Engineer: The target is the bacterial LexA repressor.

Target sequence: MKVYGQSMKDIGILDGDLLAVHSTKDVRNGQVVVARIEDEVTVKRFERKGSIIYLHAENEEFQPIVVNLAEQPNFEIEGIAVGIIRNNAWM

Starting minibinder: DNREHDPIQMLLPIEGRPFDIRIPITEEVRRLLASGDEAAIFEYRWQLFERFLIKNGIDPEKYSLLPIN

Predicted structure:
Amino acid sequence: MKVYGQSMKDIGILDGDLLAVHSTKDVRNGQVVVARIEDEVTVKRFERKGSIIYLHAENEEFQPIVVNLAEQPNFEIEGIAVGIIRNNAWM
Amino acid sequence: DNREHDPIQMLLPIEGRPFDIRIPITEEVRRLLASGDEAAIFEYRWQLFERFLIKNGIDPEKYSLLPIN
């Protein structure tokens, strides 16, 4: 399953950025996380309801990725996105 | 400020506390960024981030950088 990070544009994450990640599995609802599903890594807003995890795009027009923890052994949280390094040369 | 000496920002929008780090680009840095040497460019950006973490009392060993796209 491929997951794209393009949907995080509304939060200011752009192609070419370096995303600063706090390596932890201790994440809370509403945080932007880096998650790995199979071989794909994505940046999404985290929401957990029991055994079901929803990974939301910041733009509500995109459907969330739904992960059932009981049935998805290749799901892992890499950490919390905390910042961006960007070369600002567009001015 | 809209002059060319105002080139690199670190934006932290995600955990609710943005901060903006503006670092002047020297000619040496411009040459590095234009070189296409991905390992050297990544090391430079990591060092910027590491210095920022240390300045703010944060342990760099708990953090990583992930290229977007």

Analyst: All structures and binding outcomes here are predictions, with no measurements behind them.

Engineer: The first trial is F49V+S64T+L66M. Binder F49 rests on target A20 and I85, S64 pairs its backbone with target V21, and L66 contacts target L19 and V34. What happens?

Analyst: Predicted affinity falls sharply, and the starting design remains the incumbent. No reliable complex emerges. Valine may be too short to replace the phenyl ring, but its effect is not isolated.

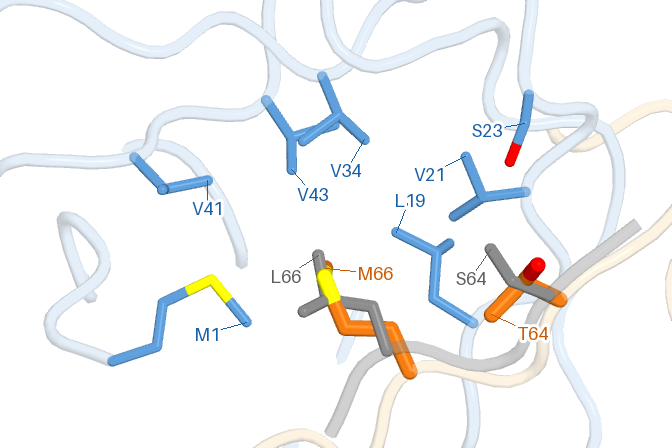
L66M and S64T are shown with old side chains gray, new ones orange, and target residues, including L19, V21 and V34, blue. These views use one predicted model apiece and draw its polar contacts as dashes; only those that persist from model to model count as bonds in the text.

Engineer: What about I8D+Q9Y+L12N? Binder Q9 makes a backbone hydrogen bond to target R86, while I8 and L12 only graze the target.

Analyst: Predicted binding is essentially unchanged, so the incumbent stays. The binder shifts: positions 8 and 9 disengage, while N12 meets target Q31 and I80 and bonds to the A81 backbone. Gains may offset losses.

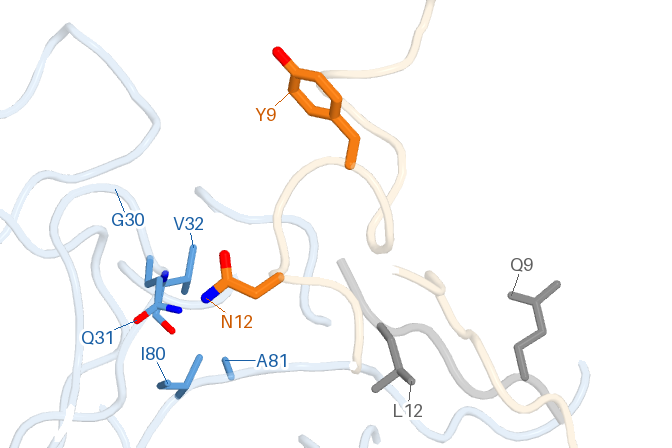
L12N and Q9Y appear with target Q31, I80 and A81, the old binder overlaid on the new pose.

Engineer: Next is L11I+F49L+L65K. Binder L11 pairs with the backbone of target I84. Its F49 and L65 share target A20 and I85, with L65 also reaching L18.

Analyst: The modelled interaction gets much weaker, with no dependable pose. Burying a charged lysine on that nonpolar patch is a plausible cost, as is losing the F49 ring.

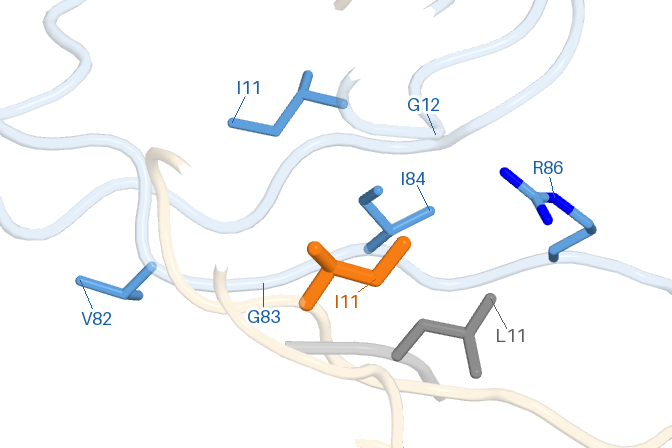
L11I is overlaid on the earlier pose near target V82, G83 and I84.

Engineer: And I8M+L65F+L66F+N69H? The two leucines cover target L18, L19, A20, V34 and I85; binder I8 and N69 make only light contact.

Analyst: Predicted binding is reduced. Binder F65 keeps the same partners, F66 trades target V34 for M1, V3 and V21, M8 reaches target I85, and H69 bonds to the backbone of target V3 and G5. These contacts do not readily explain the decline.

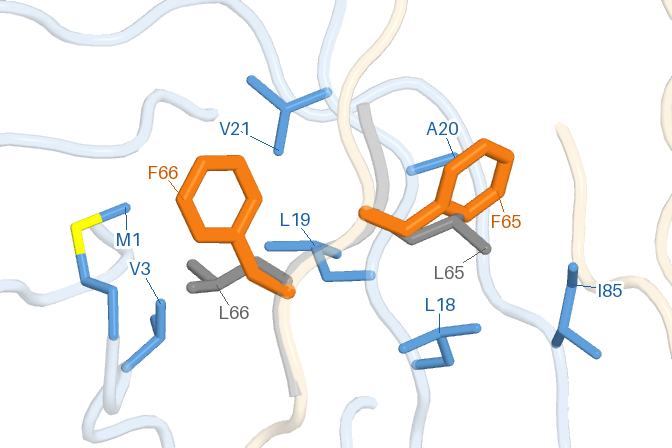
L65F and L66F are shown among target V3, L18, L19, V21 and I85.

Engineer: How does L11M+L12S+I14Y+L66I fare? Binder L11 bonds to target I84, L12 brushes target V82 and G83, I14 touches target V32, and L66 lies on target L19 and V34.

Analyst: Predicted affinity holds about level, and nothing is adopted. Binder I66 keeps the backbone bond to target L19 and the contact with V34. In a shifted pose, binder F19 pairs with target V82 and I84, perhaps replacing what positions 11 to 14 lose.

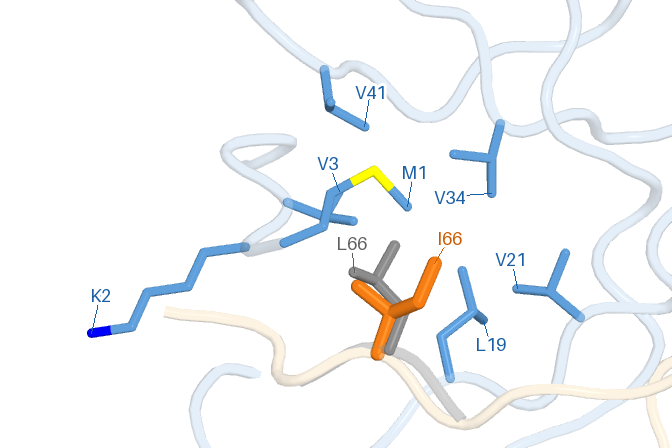
L66I is shown beside target M1, L19, V21 and V34.

Engineer: Consider L11Y+E15R+S64H+L65K. Binder L11 and S64 pair with target I84 and V21, E15 skims target Q31, and L65 covers target L18, A20 and I85.

Analyst: This is predicted to weaken binding greatly, and the binder cannot be placed reliably. L65K recurs with different companions, adding to the suspicion that this patch rejects a charge.

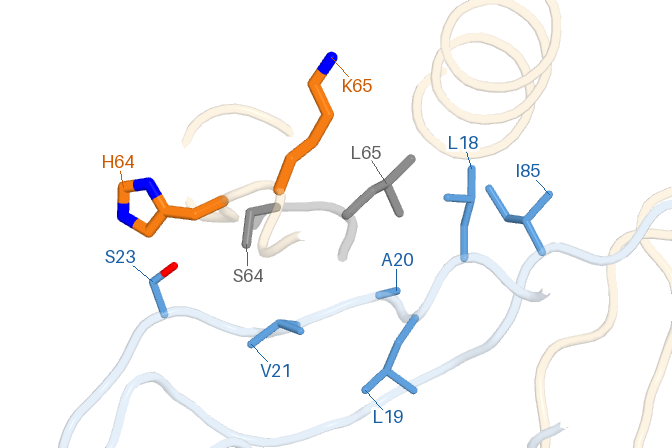
S64H and L65K are overlaid on the earlier pose by target L18, A20, V21 and I85.

Engineer: What of L11P+R45L+S64W? Binder R45 leans on target L18, while L11 and S64 make those same backbone bonds.

Analyst: Predicted binding is about the same, leaving the incumbent in place. Binder L45 still touches target L18, and W64 adds packing on target V21 and V34 and a hydrogen bond to S23. The pose moves, and proline, lacking an amide hydrogen, loses the bond to target I84. That may cancel a gain from tryptophan.

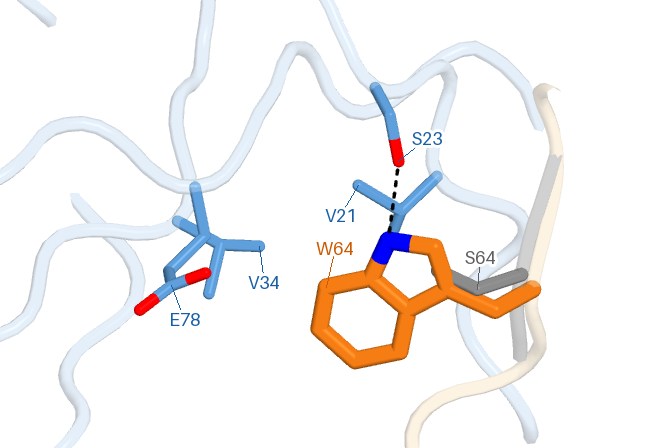
S64W is shown with target V21, S23, V34 and E78.

Engineer: Next, I14F+P67V+I68K+N69R. Binder I14 touches target V32, P67 touches target L18, and N69 grazes target D15. Its I68 nestles against target I13, D17 and L19, with backbone bonds to G16 and D17.

Analyst: Predicted affinity drops steeply, and no trustworthy contacts emerge. Lysine probably suits the largely nonpolar site of I68 poorly, though removing proline could also loosen the strand.

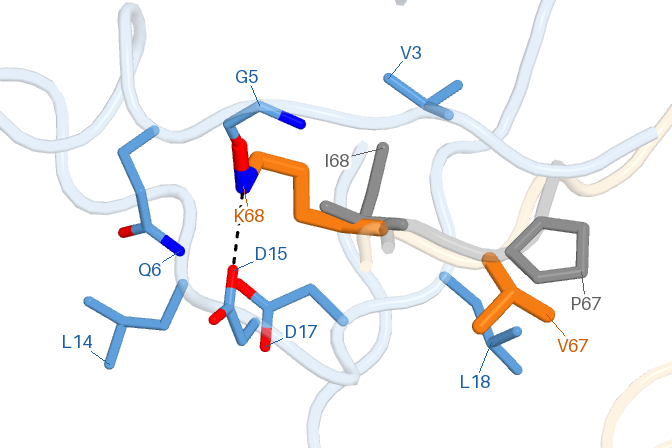
I68K and P67V appear near target L14, D15, D17 and L18.

Engineer: And D6T+E15L+F42I+L66F? Binder D6 and E15 brush target N88 and Q31, F42 lies on target L18, and L66 on target L19 and V34.

Analyst: The modelled interaction gets weaker, and its geometry is uncertain. Less coverage of target L18 or an awkward ring at binder position 66 could be responsible.

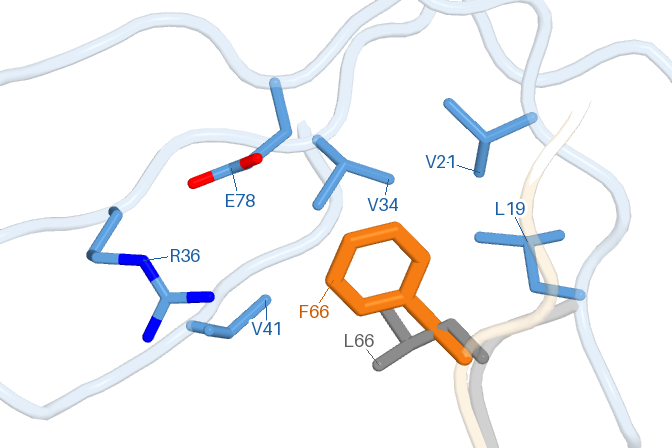
L66F is shown with target L19, V21, V34 and V41.

Engineer: What does I8E+I14M+L66D+I68L do? Binder I8 skims target R86 and N87, I14 meets target V32, and L66 and I68 both contact target L19.

Analyst: Predicted binding is greatly reduced, without a credible pose. Aspartate would put a short, charged side chain against nonpolar residues, a likely penalty. The altered branching at binder position 68 may also matter.

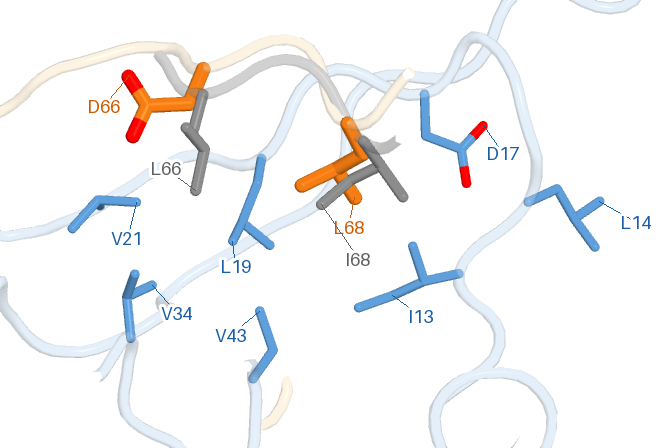
I68L and L66D appear among target I13, D17, L19 and V34.

Engineer: Then E4Y+I8Y+L65W. Binder E4 has no lasting contact, I8 very little, and L65 sits on target L18, A20 and I85.

Analyst: Predicted affinity falls, and the placement is unreliable. Alongside the trial containing L65F, this hints that the site prefers leucine to a bulky ring.

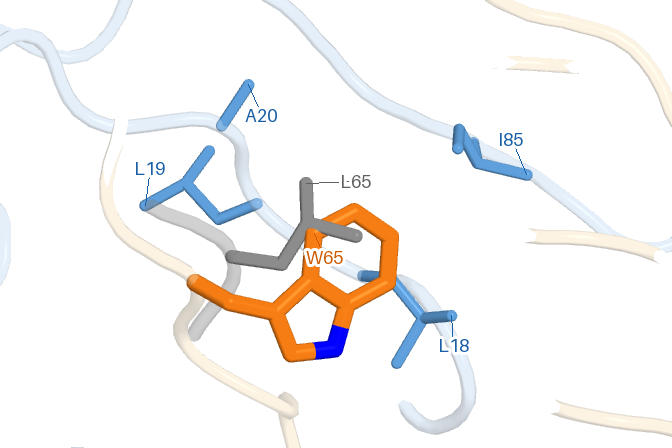
L65W is shown beside target L18, L19, A20 and I85.

Engineer: How about L11F+L12H+L65K+N69G? Binder L11 bonds to target I84, L65 covers that same patch, and L12 and N69 touch the target only lightly.

Analyst: The modelled interaction is far weaker, with no convincing complex. Every variant carrying L65K has now fared this way, consistent with a cost for burying charge, although it never appears alone.

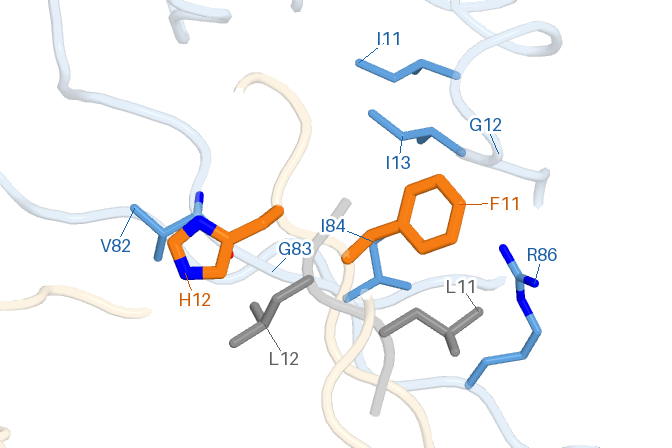
L11F and L12H are overlaid on the earlier pose near target V82, G83 and I84.

Engineer: Next is D6P+E15L+I25R+L66R. Binder D6 and E15 graze target N88 and Q31, I25 has no stable partner, and L66 contacts target L19 and V34.

Analyst: The set is predicted to weaken binding. Binder R25 reaches target W90, and R66 keeps its backbone bond while forming a salt bridge with target E78. Its packing moves to target M1 and V21, so the charge pair may not repay leucine's lost fit.

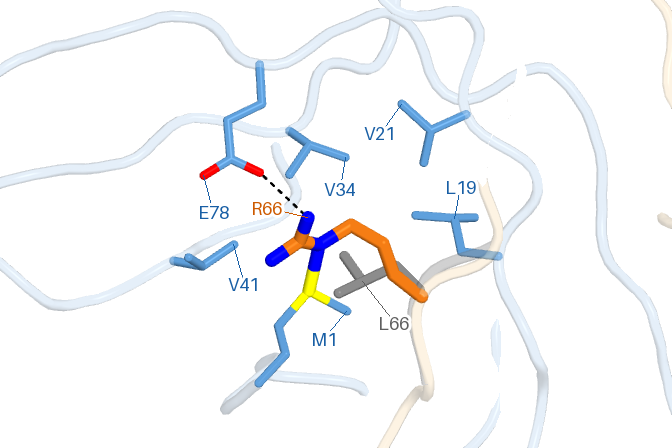
L66R is shown with target M1, L19, V21, V34 and E78.

Engineer: And P7I+Q9E+S64F? The original residues make backbone hydrogen bonds to target N88, R86 and V21, respectively.

Analyst: Predicted binding is improved, and this becomes the incumbent. Binder F64 keeps its bond and adds packing on target V21 and S23. The first strand slides, pairing binder I7 with target R86 and binder E9 with target I84. The ring plausibly covers surface that serine cannot, but the slide may contribute too.

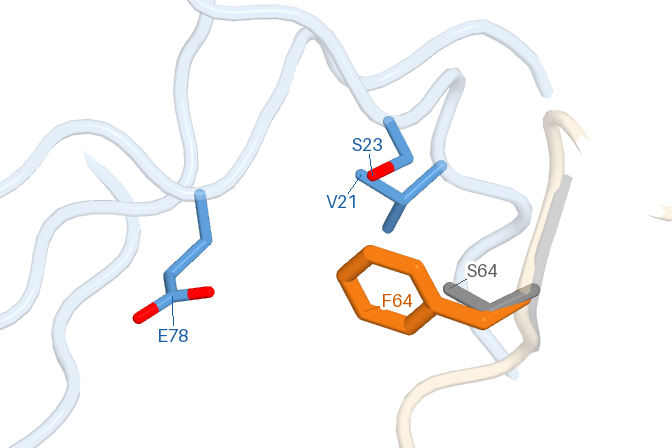
S64F is shown beside target V21, S23 and E78.

Engineer: On that incumbent, what about L11R+P13F+V29F+F64W? Binder L11 now bonds to target V82, P13 brushes target Y4, V29 has no regular contact, and F64 lies on target V21 and S23.

Analyst: Predicted affinity rises sharply, and all four substitutions carry forward. Binder W64 spans target V21, V34 and E78 and hydrogen-bonds to S23. Binder R11 packs against target I11 and I84 despite the like charge of nearby R86, F13 pairs with target V82, and F29 meets target N87. Binder positions 7, 9 and 11 regain their original backbone partners. The broader ring and extended pairing may both help.

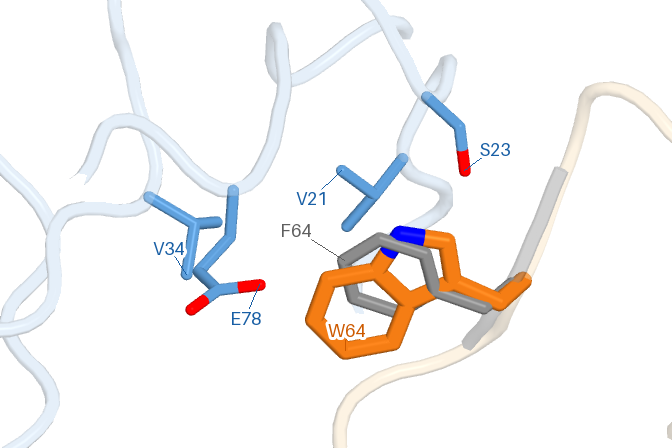
F64W is shown with target V21, S23, V34 and E78.

Engineer: Now D6E+Y63E+L66F+I68L. Binder D6 touches target A89, Y63 rests on target H22 and V82, and L66 and I68 flank target L19.

Analyst: Against the new incumbent, predicted binding is much reduced, and no pose is reliable. Losing the tyrosine ring may be costly, though L66F and I68L also appear in earlier setbacks.

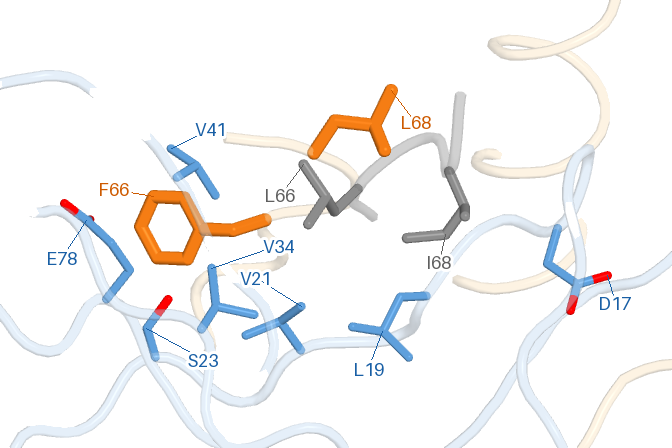
I68L and L66F are overlaid on the earlier pose by target D17, L19, V21 and V34.

Engineer: What about M10Y+R11I+Y63T+N69S? Binder M10 contacts target I85, R11 contacts target I11 and I84, Y63 covers target H22 and V82, and N69 grazes target D15.

Analyst: The modelled interaction weakens. Binder Y10 and I11 retain target I85 and I84, and binder E9 gains a salt bridge to target R86. Binder T63 hydrogen-bonds to target H22 but gives up V82, and binder I7 loses its backbone bond to target N88. Those losses may outweigh the gains.

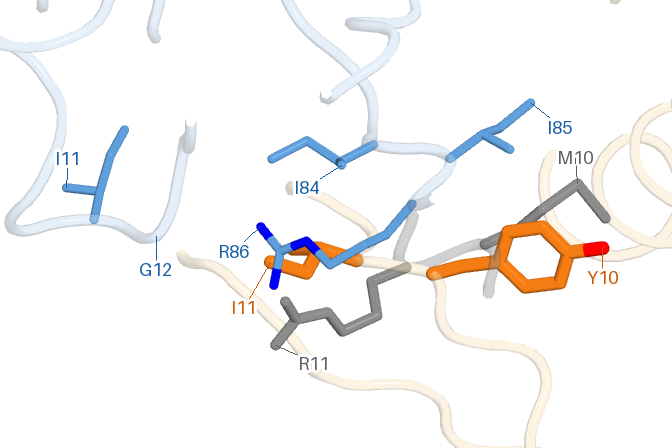
R11I and M10Y appear with target I11, I84, I85 and R86.

Engineer: Which design is best overall?

Analyst: The one carrying P7I+Q9E+L11R+P13F+V29F+S64W, with a confidently modelled interface and predicted binding far stronger than at the start.

Its sequence: DNREHDIIEMRLFIEGRPFDIRIPITEEFRRLLASGDEAAIFEYRWQLFERFLIKNGIDPEKYWLLPIN

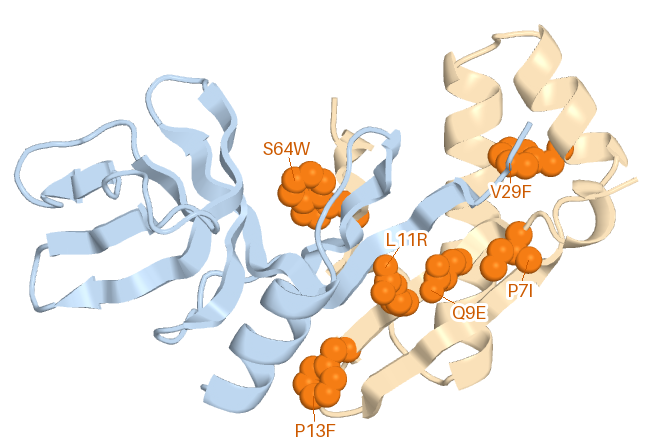
The whole final complex shows the target in pale blue, the binder in pale orange, and side chains that differ from the start as orange spheres.

Engineer: What does this target want from a binder?

Analyst: The predictions favor backbone pairing along two target strands: binder positions 7 to 13 against target V82 to N88, and binder 62 to 68 against target G16 to S23. The first binder strand tolerates varied side chains and shifts. The other appears more selective, favoring tyrosine at 63, a large aromatic at 64, leucine at 65, leucine or isoleucine at 66, and isoleucine at 68. Binder F42, R45, F49 and P67 complete the cover over target L18, A20 and I85.

Since substitutions always come in groups, these preferences are inferences. The predictions favor keeping the rings at binder 49 and 63, and avoiding bulky rings at 65 and 66 and charges at 63, 65, 66 and 68.